# Side-chain recognition of a Streptomyces transposase family protein by an antibody Fv

A helical tyrosine is the most distinctive residue of the site considered here, on a transposase family protein from Streptomyces. In the starting design, an antibody Fv, both heavy and light chains gather around its ring. All structures are computed, and the effect of each sequence change is inferred from them rather than measured.

Target sequence: MQDIDWPEDVLYRFLTIVGATVDITYLPDDSYRAHCTGCDSEVNPEHATDYDLNQRVKPWAQKHSETCRALRLPHHS

Starting design: VH: QVQLQQWGAGLLKPSETLSLTCAVYGGSEGKNDGSWIRQPPGKGLEWIGEITYDGITNYNPSLKSRVTISVDTSKNQFSLKLSSVTAADTAVYYCAREEDFRSIRVLTNWGQGTLVTVSS VL: DVVMTQSPLSLPVTPGEPASISCRSSQSLVSRNGKNHLDWYLQKPGQSPQLLIYLASDRFSGVPDRFSGSGSGTDFTLKISRVEAEDVGVYYCMQLNHSPFTFGQGTKVEIK

The predicted pose of the binder on its target:
């Protein structure tokens, strides 16, 4: 099984240079959010049109994925 | 209740920079998103670009290399610069206020327009 | 660019009669929130454009109820139930879902 860590609410996913992800989700308040799983950085503009997705959220996710070097340590109990 | 007033030089020579300013009265102070639109004489409307009150810009790709839109939230103003003008840039230029509620974008209020003529 | 095509481009009307203007987009104007990001503007002679309808069908504040908008996706219509002399001017549709924002060519409404 390889559909490993694609969460149900993630619409688009970018891979960072160190193997974390930048996930784009659509929130209940009718907005798009990009969130980096490596460093927890995000962008969440108020508008939820295809314009906002394509002009702001995706470009941020792409740019962040090209530069972010943060990884979260694996949990070990 | 919301009113826009715009100003700037209306006669330019080729290669000069067009510079217009738009002031918003009666809106939420410091939280006005804005657009610039132009209309060549006798022709239709062309969107130039927008700026959010926090300074994020998006430009029409056809003009992107020559356009700068700026905002001064302390004065409730936003401005347009269009460099290297030619006769093709002759138009009436309008500013407009964007409404940003319920995840929508609407040009609710427009300025009076400024005719900018580029002479030969 | 999303091409917005209006029909007709010229619309002579008799006062008191209905008028209908079509706007078609080359791409869907429905966003994920289910709304159609299509506006209608009227530019009266010598004036700036003024907003009539937003989100395809919502009348802006102060717009008479003789104006109505309808449609979804790529096909939209503005209707004036009974045209008045003050309704003359050029009507534009505008899409606000895709960059760059684009307008239709305009429909000139005039009294015949």
């Amino acid at each position: 099984m390889q559909d490993i860590d694609w969460p149900e609410d993630v619409l688009y996913r970018f891979l960072t240079i160190v193997g974390a992800t930048v996930d784009i989700t659509y929130l209940p308040d009718d907005s798009y959010r990009a969130h980096c799983t490596g460093c927890d950085s995000e962008v969440n503009p108020e508008h939820a049109t295809d314009y906002d997705l394509n002009q702001r959220v995706k470009p941020w996710a792409q740019k962040h994925s090209e530069t972010c070097r943060a990884l979260r340590l694996p949990h070990h109990s | 209740q919301v009113q826009l007033q715009q100003w700037g030089a209306g006669l330019l020579k080729p290669s000069e920079t067009l510079s217009l300013t738009c002031a918003v009265y009666g809106g939420s102070e410091g939280k006005n998103d804005g657009s610039w639109i132009r209309q060549p004489p006798g022709k239709g409307l062309e969107w130039i670009g927008e700026i959010t009150y926090d300074g994020i810009t998006n430009y029409n790709p056809s003009l992107k290399s020559r356009v700068t839109i700026s905002v001064d939230t302390s004065k409730n103003q936003f401005s347009l610069k269009l460099s290297s003008v030619t006769a093709a840039d002759t138009a009436v230029y309008y500013c407009a206020r964007e409404e940003d509620f319920r995840s929508i974008r609407v040009l609710t209020n427009w300025g009076q327009g400024t005719l900018v003529t580029v002479s030969s | 660019d999303v091409v917005m095509t209006q029909s007709p481009l010229s619309l002579p009307v008799t006062p008191g009669e209905p008028a209908s203007i079509s706007c078609r987009s080359s791409q869907s104007l429905v966003s994920r929130n289910g709304k159609n990001h299509l506006d209608w503007y009227l530019q009266k002679p010598g004036q700036s454009p003024q907003l009539l309808i937003y989100l395809a069908s919502d009348r802006f504040s102060g717009v008479p109820d003789r104006f109505s908008g309808s449609g979804s996706g790529t096909d939209f219509t503005l209707k004036i139930s009974r045209v008045e002399a003050e309704d003359v001017g050029v009507y534009y549709c505008m899409q606000l879902n895709h960059s760059p924002f684009t307008f239709g060519q305009g429909t000139k409404v005039e009294i015949k």

Numbering is sequential along each chain and follows no antibody convention. The tyrosine is target Y51, in a helical stretch that includes D50, D52, Q55, R56 and W60 and follows a loop containing N44 to T49. Each design is compared with the parent sequence, the best one up to that point.

## 1. Light N to K at position 97

In the variant with N to K at light position 97, the predicted interaction with the target is greatly weakened. In CDR-L3, N97 hydrogen bonds to the side chain and backbone of target D50 and pairs backbone to backbone with Y51. Lysine might seem to suit an aspartate, but no reliable complex emerges, perhaps because its long, positive side chain disturbs this close arrangement. The parent sequence stays.

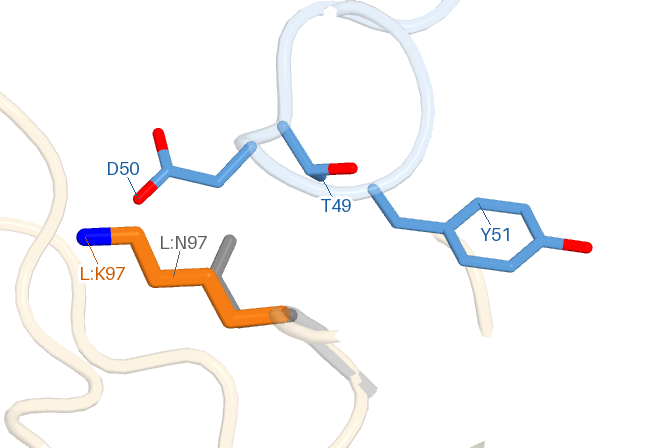
Light N to K at position 97, laid onto the parent pose near target T49, D50 and Y51, with the old side chain gray, the new one orange and target residues blue. Only one of the repeated predictions is pictured each time, with dashes for its possible hydrogen bonds; only those that persist from model to model count as bonds in the text.

## 2. Heavy N to T at position 58

Relative to the parent sequence, N to T at heavy position 58 gives a binder predicted to be about equivalent. Both residues hydrogen bond to target Y51 from CDR-H2 and lie against Y51 and Q55, so a hydroxyl apparently can replace the amide. Heavy E50 gains a salt bridge with target R56, while heavy R105 comes near that same positive charge. The substitution is not kept.

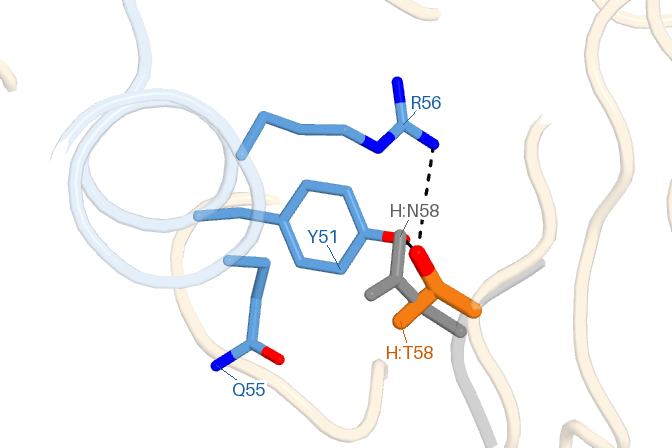
Heavy N to T at position 58, with target Y51, Q55 and R56.

## 3. Heavy I to L at position 104

Introducing I to L at heavy position 104 leaves the predicted affinity about the same. I104, in CDR-H3, only grazes target H47. Leucine makes a hydrogen bond to H47, but through its backbone, and offers the target little new side-chain chemistry. Isoleucine stays.

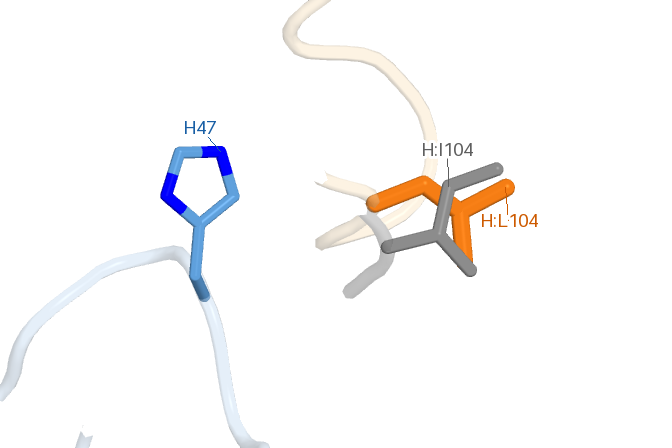
Heavy I to L at position 104, beside target H47.

## 4. Heavy S to K at position 103

For S to K at heavy position 103, the predicted result is a gain in binding over the parent sequence. The CDR-H3 serine hydrogen bonds to the backbone of target E46, whereas lysine reaches target D29 and forms a salt bridge. A long, positive side chain plausibly suits a region bearing D29, D30 and E46. This design becomes the parent sequence.

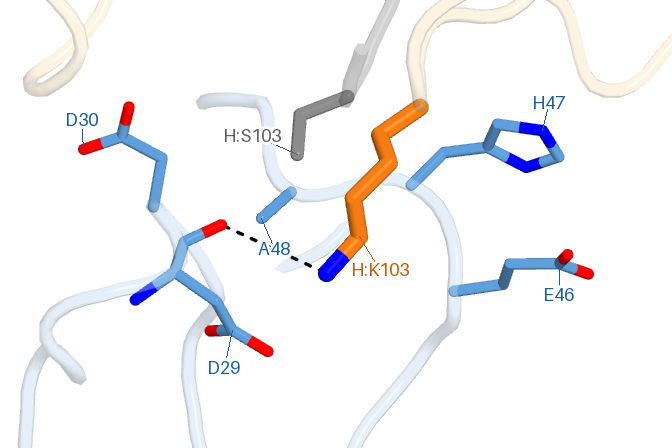
Heavy S to K at position 103, among target D29, D30, E46, H47 and A48.

## 5. Light S to T at position 99

With S to T at light position 99, the modelled interaction is much weaker. S99, in CDR-L3, rests against target Y51 and Q55, and the threonine variant cannot be placed on the target with confidence. Threonine adds only a methyl group, which suggests that there is very little spare room here. Serine is retained.

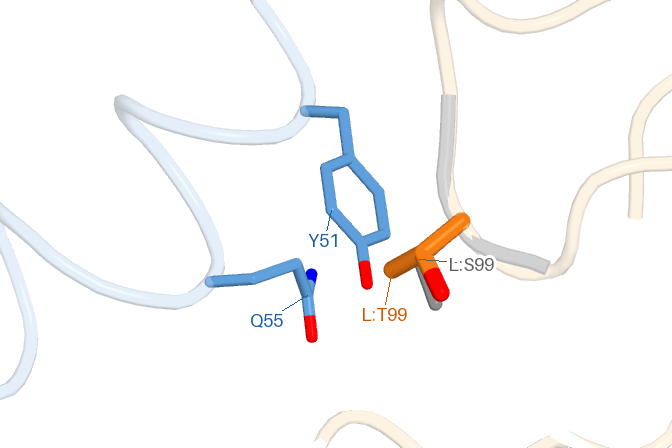
Light S to T at position 99, laid onto the parent pose beside target Y51 and Q55.

## 6. Heavy D to E at position 100

D to E at heavy position 100 yields a predicted binder on a par with the parent sequence. This CDR-H3 aspartate touches target E46, placing two negative charges together. Glutamate loses the packing but preserves the likely repulsion, and heavy I56 loses contact with target R56. The substitution is set aside.

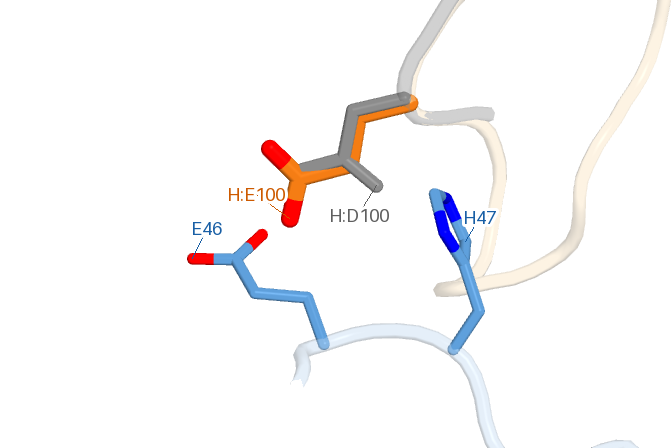
Heavy D to E at position 100, near target E46 and H47.

## 7. Heavy R to H at position 105

Introducing R to H at heavy position 105 raises the predicted affinity. The CDR-H3 arginine lies against target H47 and Y51 and forms a salt bridge with D52. Histidine hydrogen bonds to both D52 and R56 and packs against Y51 and R56. Being shorter and largely neutral, it probably tolerates the target's arginine better.

The pose also shifts. Heavy E50 pairs with target R56, heavy D54 reaches W60 and K63, and heavy D100 leaves E46, although heavy W47 and I56 lose their contacts with Y51 and R56, respectively. The benefit may therefore be distributed. H105 is carried forward.

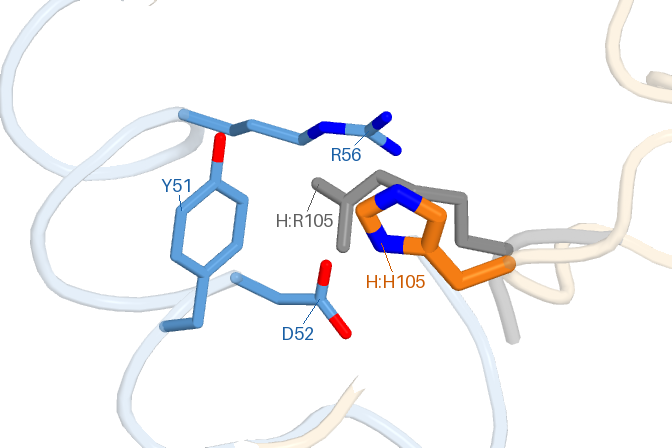
Heavy R to H at position 105, with the old binder laid onto the new pose, near target Y51, D52 and R56.

## 8. Light R to W at position 32 and F to Y at position 101

Combining R to W at light position 32 with F to Y at light position 101 brings a large predicted loss of binding. In the parent sequence, R32 of CDR-L1 hydrogen bonds to target Y32 and forms a salt bridge with D50, while F101 of CDR-L3 contacts Y51. Tryptophan removes a charge, and tyrosine adds a hydroxyl beside the central ring. No dependable pose results, and this design cannot separate the two effects. Neither substitution is kept.

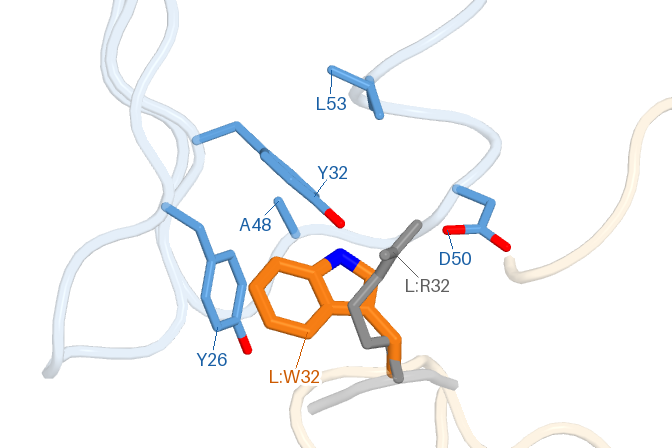
Light R to W at position 32, laid onto the parent pose among target Y26, Y32, A48, D50 and L53.

## 9. Heavy G to N at position 55

In the variant with G to N at heavy position 55, the predicted interaction is weakened. The CDR-H2 glycine lightly brushes target K63, and asparagine finds no consistent partner. As the pose moves, heavy D54 loses target W60 and K63, heavy I56 loses P59, and heavy D100 returns near E46. A salt bridge from heavy K103 to target D29 does not compensate. Glycine may permit a loop shape that asparagine disfavors, and it stays.

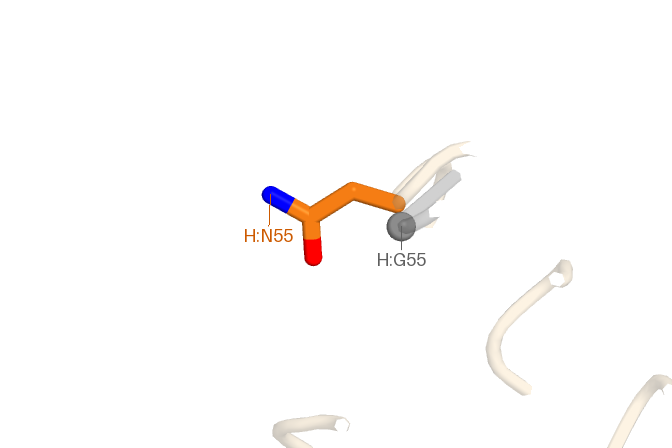
Heavy G to N at position 55, with the old binder laid onto the new pose and no target residue close enough to draw.

## 10. Heavy D to F at position 54 and E to L at position 98

Together, D to F at heavy position 54 and E to L at heavy position 98 make a binder predicted to match the parent sequence. Phenylalanine gives up the backbone hydrogen bond from heavy D54 to target K63, but extends packing from W60 to V43, P45 and R56. Leucine, in CDR-H3, forfeits the salt bridge from heavy E98 to R56 and scarcely reaches that residue. Heavy K31 and Y53 gain bonds to the target N44 backbone, while heavy K103 loses its backbone pairing with E46. Gains and losses may cancel, and the pair is not adopted.

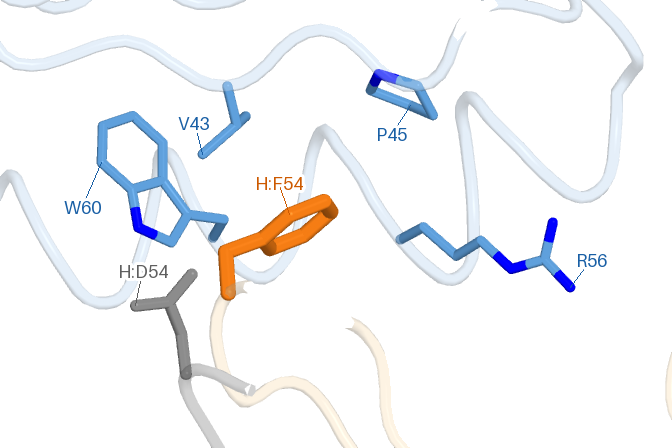
Heavy D to F at position 54, against target V43, P45, R56 and W60.

## 11. Heavy I to V at position 104

Introducing I to V at heavy position 104 lowers the predicted affinity. Isoleucine now packs against target H47, and valine replaces that contact with a backbone hydrogen bond. The pose shifts, separating heavy E50 from target R56 and heavy D54 from W60 and K63. Leucine made the same kind of bond without penalty in an earlier parent sequence, so the smaller size of valine may be responsible. I104 remains.

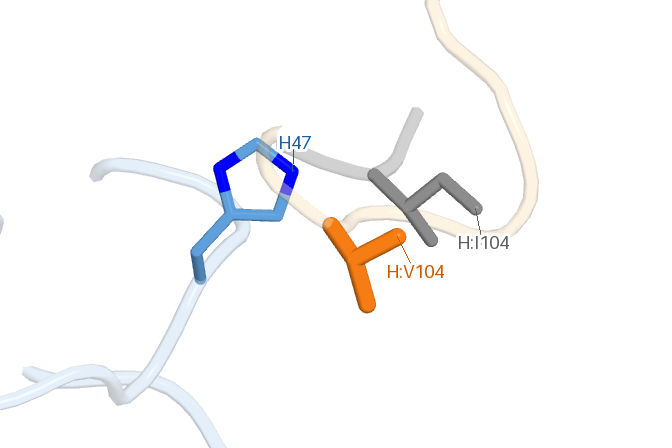
Heavy I to V at position 104, with the old binder laid onto the new pose, beside target H47.

## 12. Light R to F at position 32

When R to F at light position 32 is examined, the result is a large predicted loss of binding. Phenylalanine can reproduce neither the hydrogen bond to target Y32 nor the salt bridge with D50, and no convincing complex is obtained. Both aromatic replacements thus point to a need for arginine's charge or flexible reach, although only this one is tested alone. The parent sequence is unchanged.

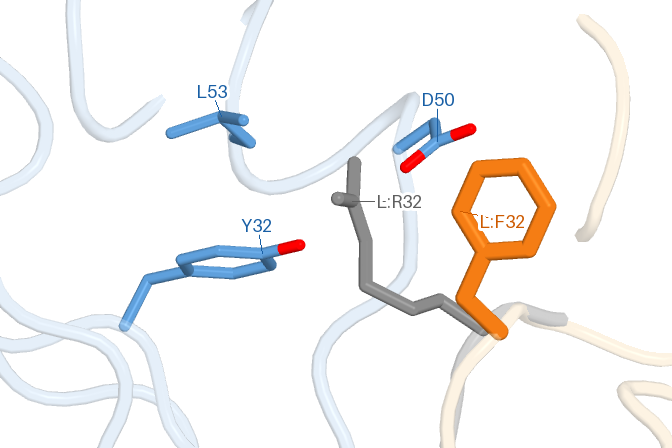
Light R to F at position 32, laid onto the parent pose near target Y32, D50 and L53.

## 13. Heavy T to W at position 52 and D to S at position 54

In the variant with T to W at heavy position 52 and D to S at heavy position 54, the predicted interaction is strengthened. Threonine hardly reaches target R56, whereas tryptophan spreads across V43, P45 and R56. Serine gives up the bond to K63 and only skims V43 and W60, possibly leaving room for its larger CDR-H2 neighbor.

In the shifted pose, heavy K31 pairs with target E46, heavy Y53 bonds to the N44 backbone and heavy W47 regains Y51, while heavy K103, I104 and H105 each lose a contact. Covering the nonpolar patch is a plausible source of the gain, but neither substitution is isolated. Both enter the parent sequence.

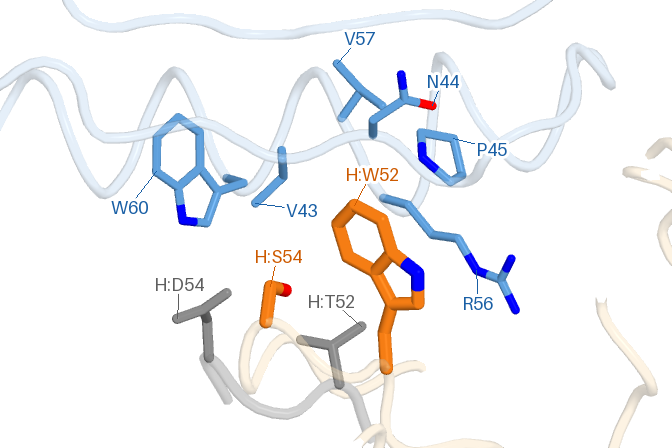
Heavy T to W at position 52 and D to S at position 54, with target V43, N44, P45, R56, V57 and W60.

## 14. Heavy E to Q at position 50 and light S to D at position 99

Relative to the parent sequence, E to Q at heavy position 50 with S to D at light position 99 gives a far poorer predicted binder. Glutamine keeps the CDR-H2 contacts with target Y51 but reduces the salt bridge with R56 to a hydrogen bond. Aspartate still lies against Y51 and Q55, now placing a charge where threonine was already poorly tolerated. Heavy Y53 loses target N44, and heavy I56 loses P59 and W60. Either substitution could be responsible, and both are discarded.

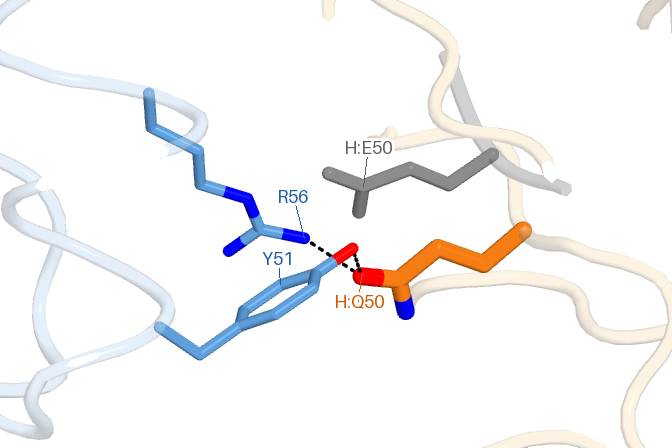
Heavy E to Q at position 50, near target Y51 and R56.

## 15. Light H to Y at position 37 and N to E at position 97

Introducing H to Y at light position 37 and N to E at light position 97 raises the predicted affinity. In CDR-L1, histidine contacts only target T49, while the longer tyrosine also packs against H47 and hydrogen bonds to it. Glutamate drops the bond to the target D50 side chain, but contacts T49 and bonds to the backbone of D50 and Y51. Backbone recognition may therefore matter more here than complementing the charge of D50.

Light N33 gains a bond to the target D30 backbone, while heavy K31 and E98 lose their salt bridges. The two substitutions share the credit and are both kept.

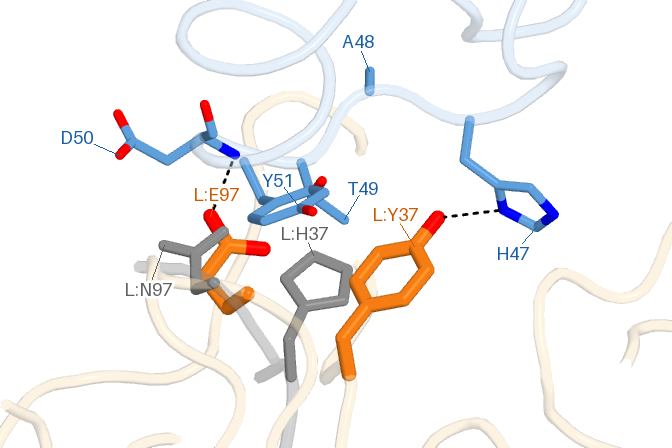
Light H to Y at position 37 and N to E at position 97, with target H47, A48, T49, D50 and Y51.

## What the target wants from a binder

Design 15 is the best overall and is predicted to bind far better than the starting design, with a confidently modelled interface. It carries heavy W52, S54, K103 and H105, and light Y37 and E97.

Final design: VH: QVQLQQWGAGLLKPSETLSLTCAVYGGSEGKNDGSWIRQPPGKGLEWIGEIWYSGITNYNPSLKSRVTISVDTSKNQFSLKLSSVTAADTAVYYCAREEDFRKIHVLTNWGQGTLVTVSS VL: DVVMTQSPLSLPVTPGEPASISCRSSQSLVSRNGKNYLDWYLQKPGQSPQLLIYLASDRFSGVPDRFSGSGSGTDFTLKISRVEAEDVGVYYCMQLEHSPFTFGQGTKVEIK

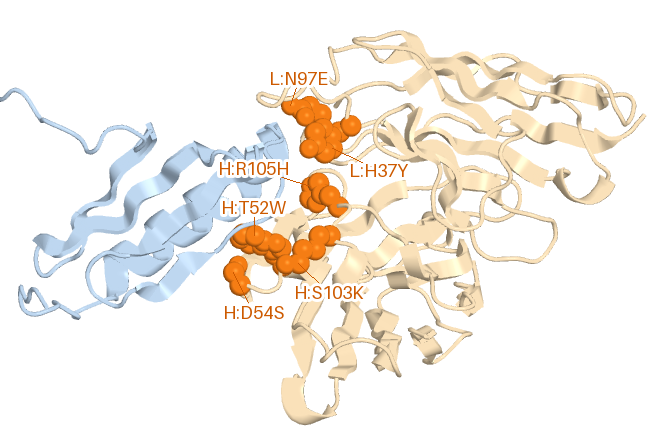
The final complex, with the target pale blue, the binder pale orange and side chains that differ from the start as orange spheres.

The predictions favor enclosing target Y51 with aromatic rings at heavy 47 and light 101, hydrogen-bonding groups at heavy 50 and 58, and a small serine at light 99. Target R56 is well served by heavy E50 and by heavy H105, which also bonds to D52. Around target V43 and P45, they favor heavy W52 paired with a small residue at 54. Heavy K103 suits the acidic region, pairing with target E46 in the final model. Light Y37 and E97 together engage the target from H47 to Y51, while light R32 lies against L11, Y26 and Y32.

The same predictions argue against aromatic residues at light 32, lysine at light 97, threonine at light 99, asparagine at heavy 55 and valine at heavy 104. They also disfavor combining a neutral glutamine at heavy 50 with aspartate at light 99.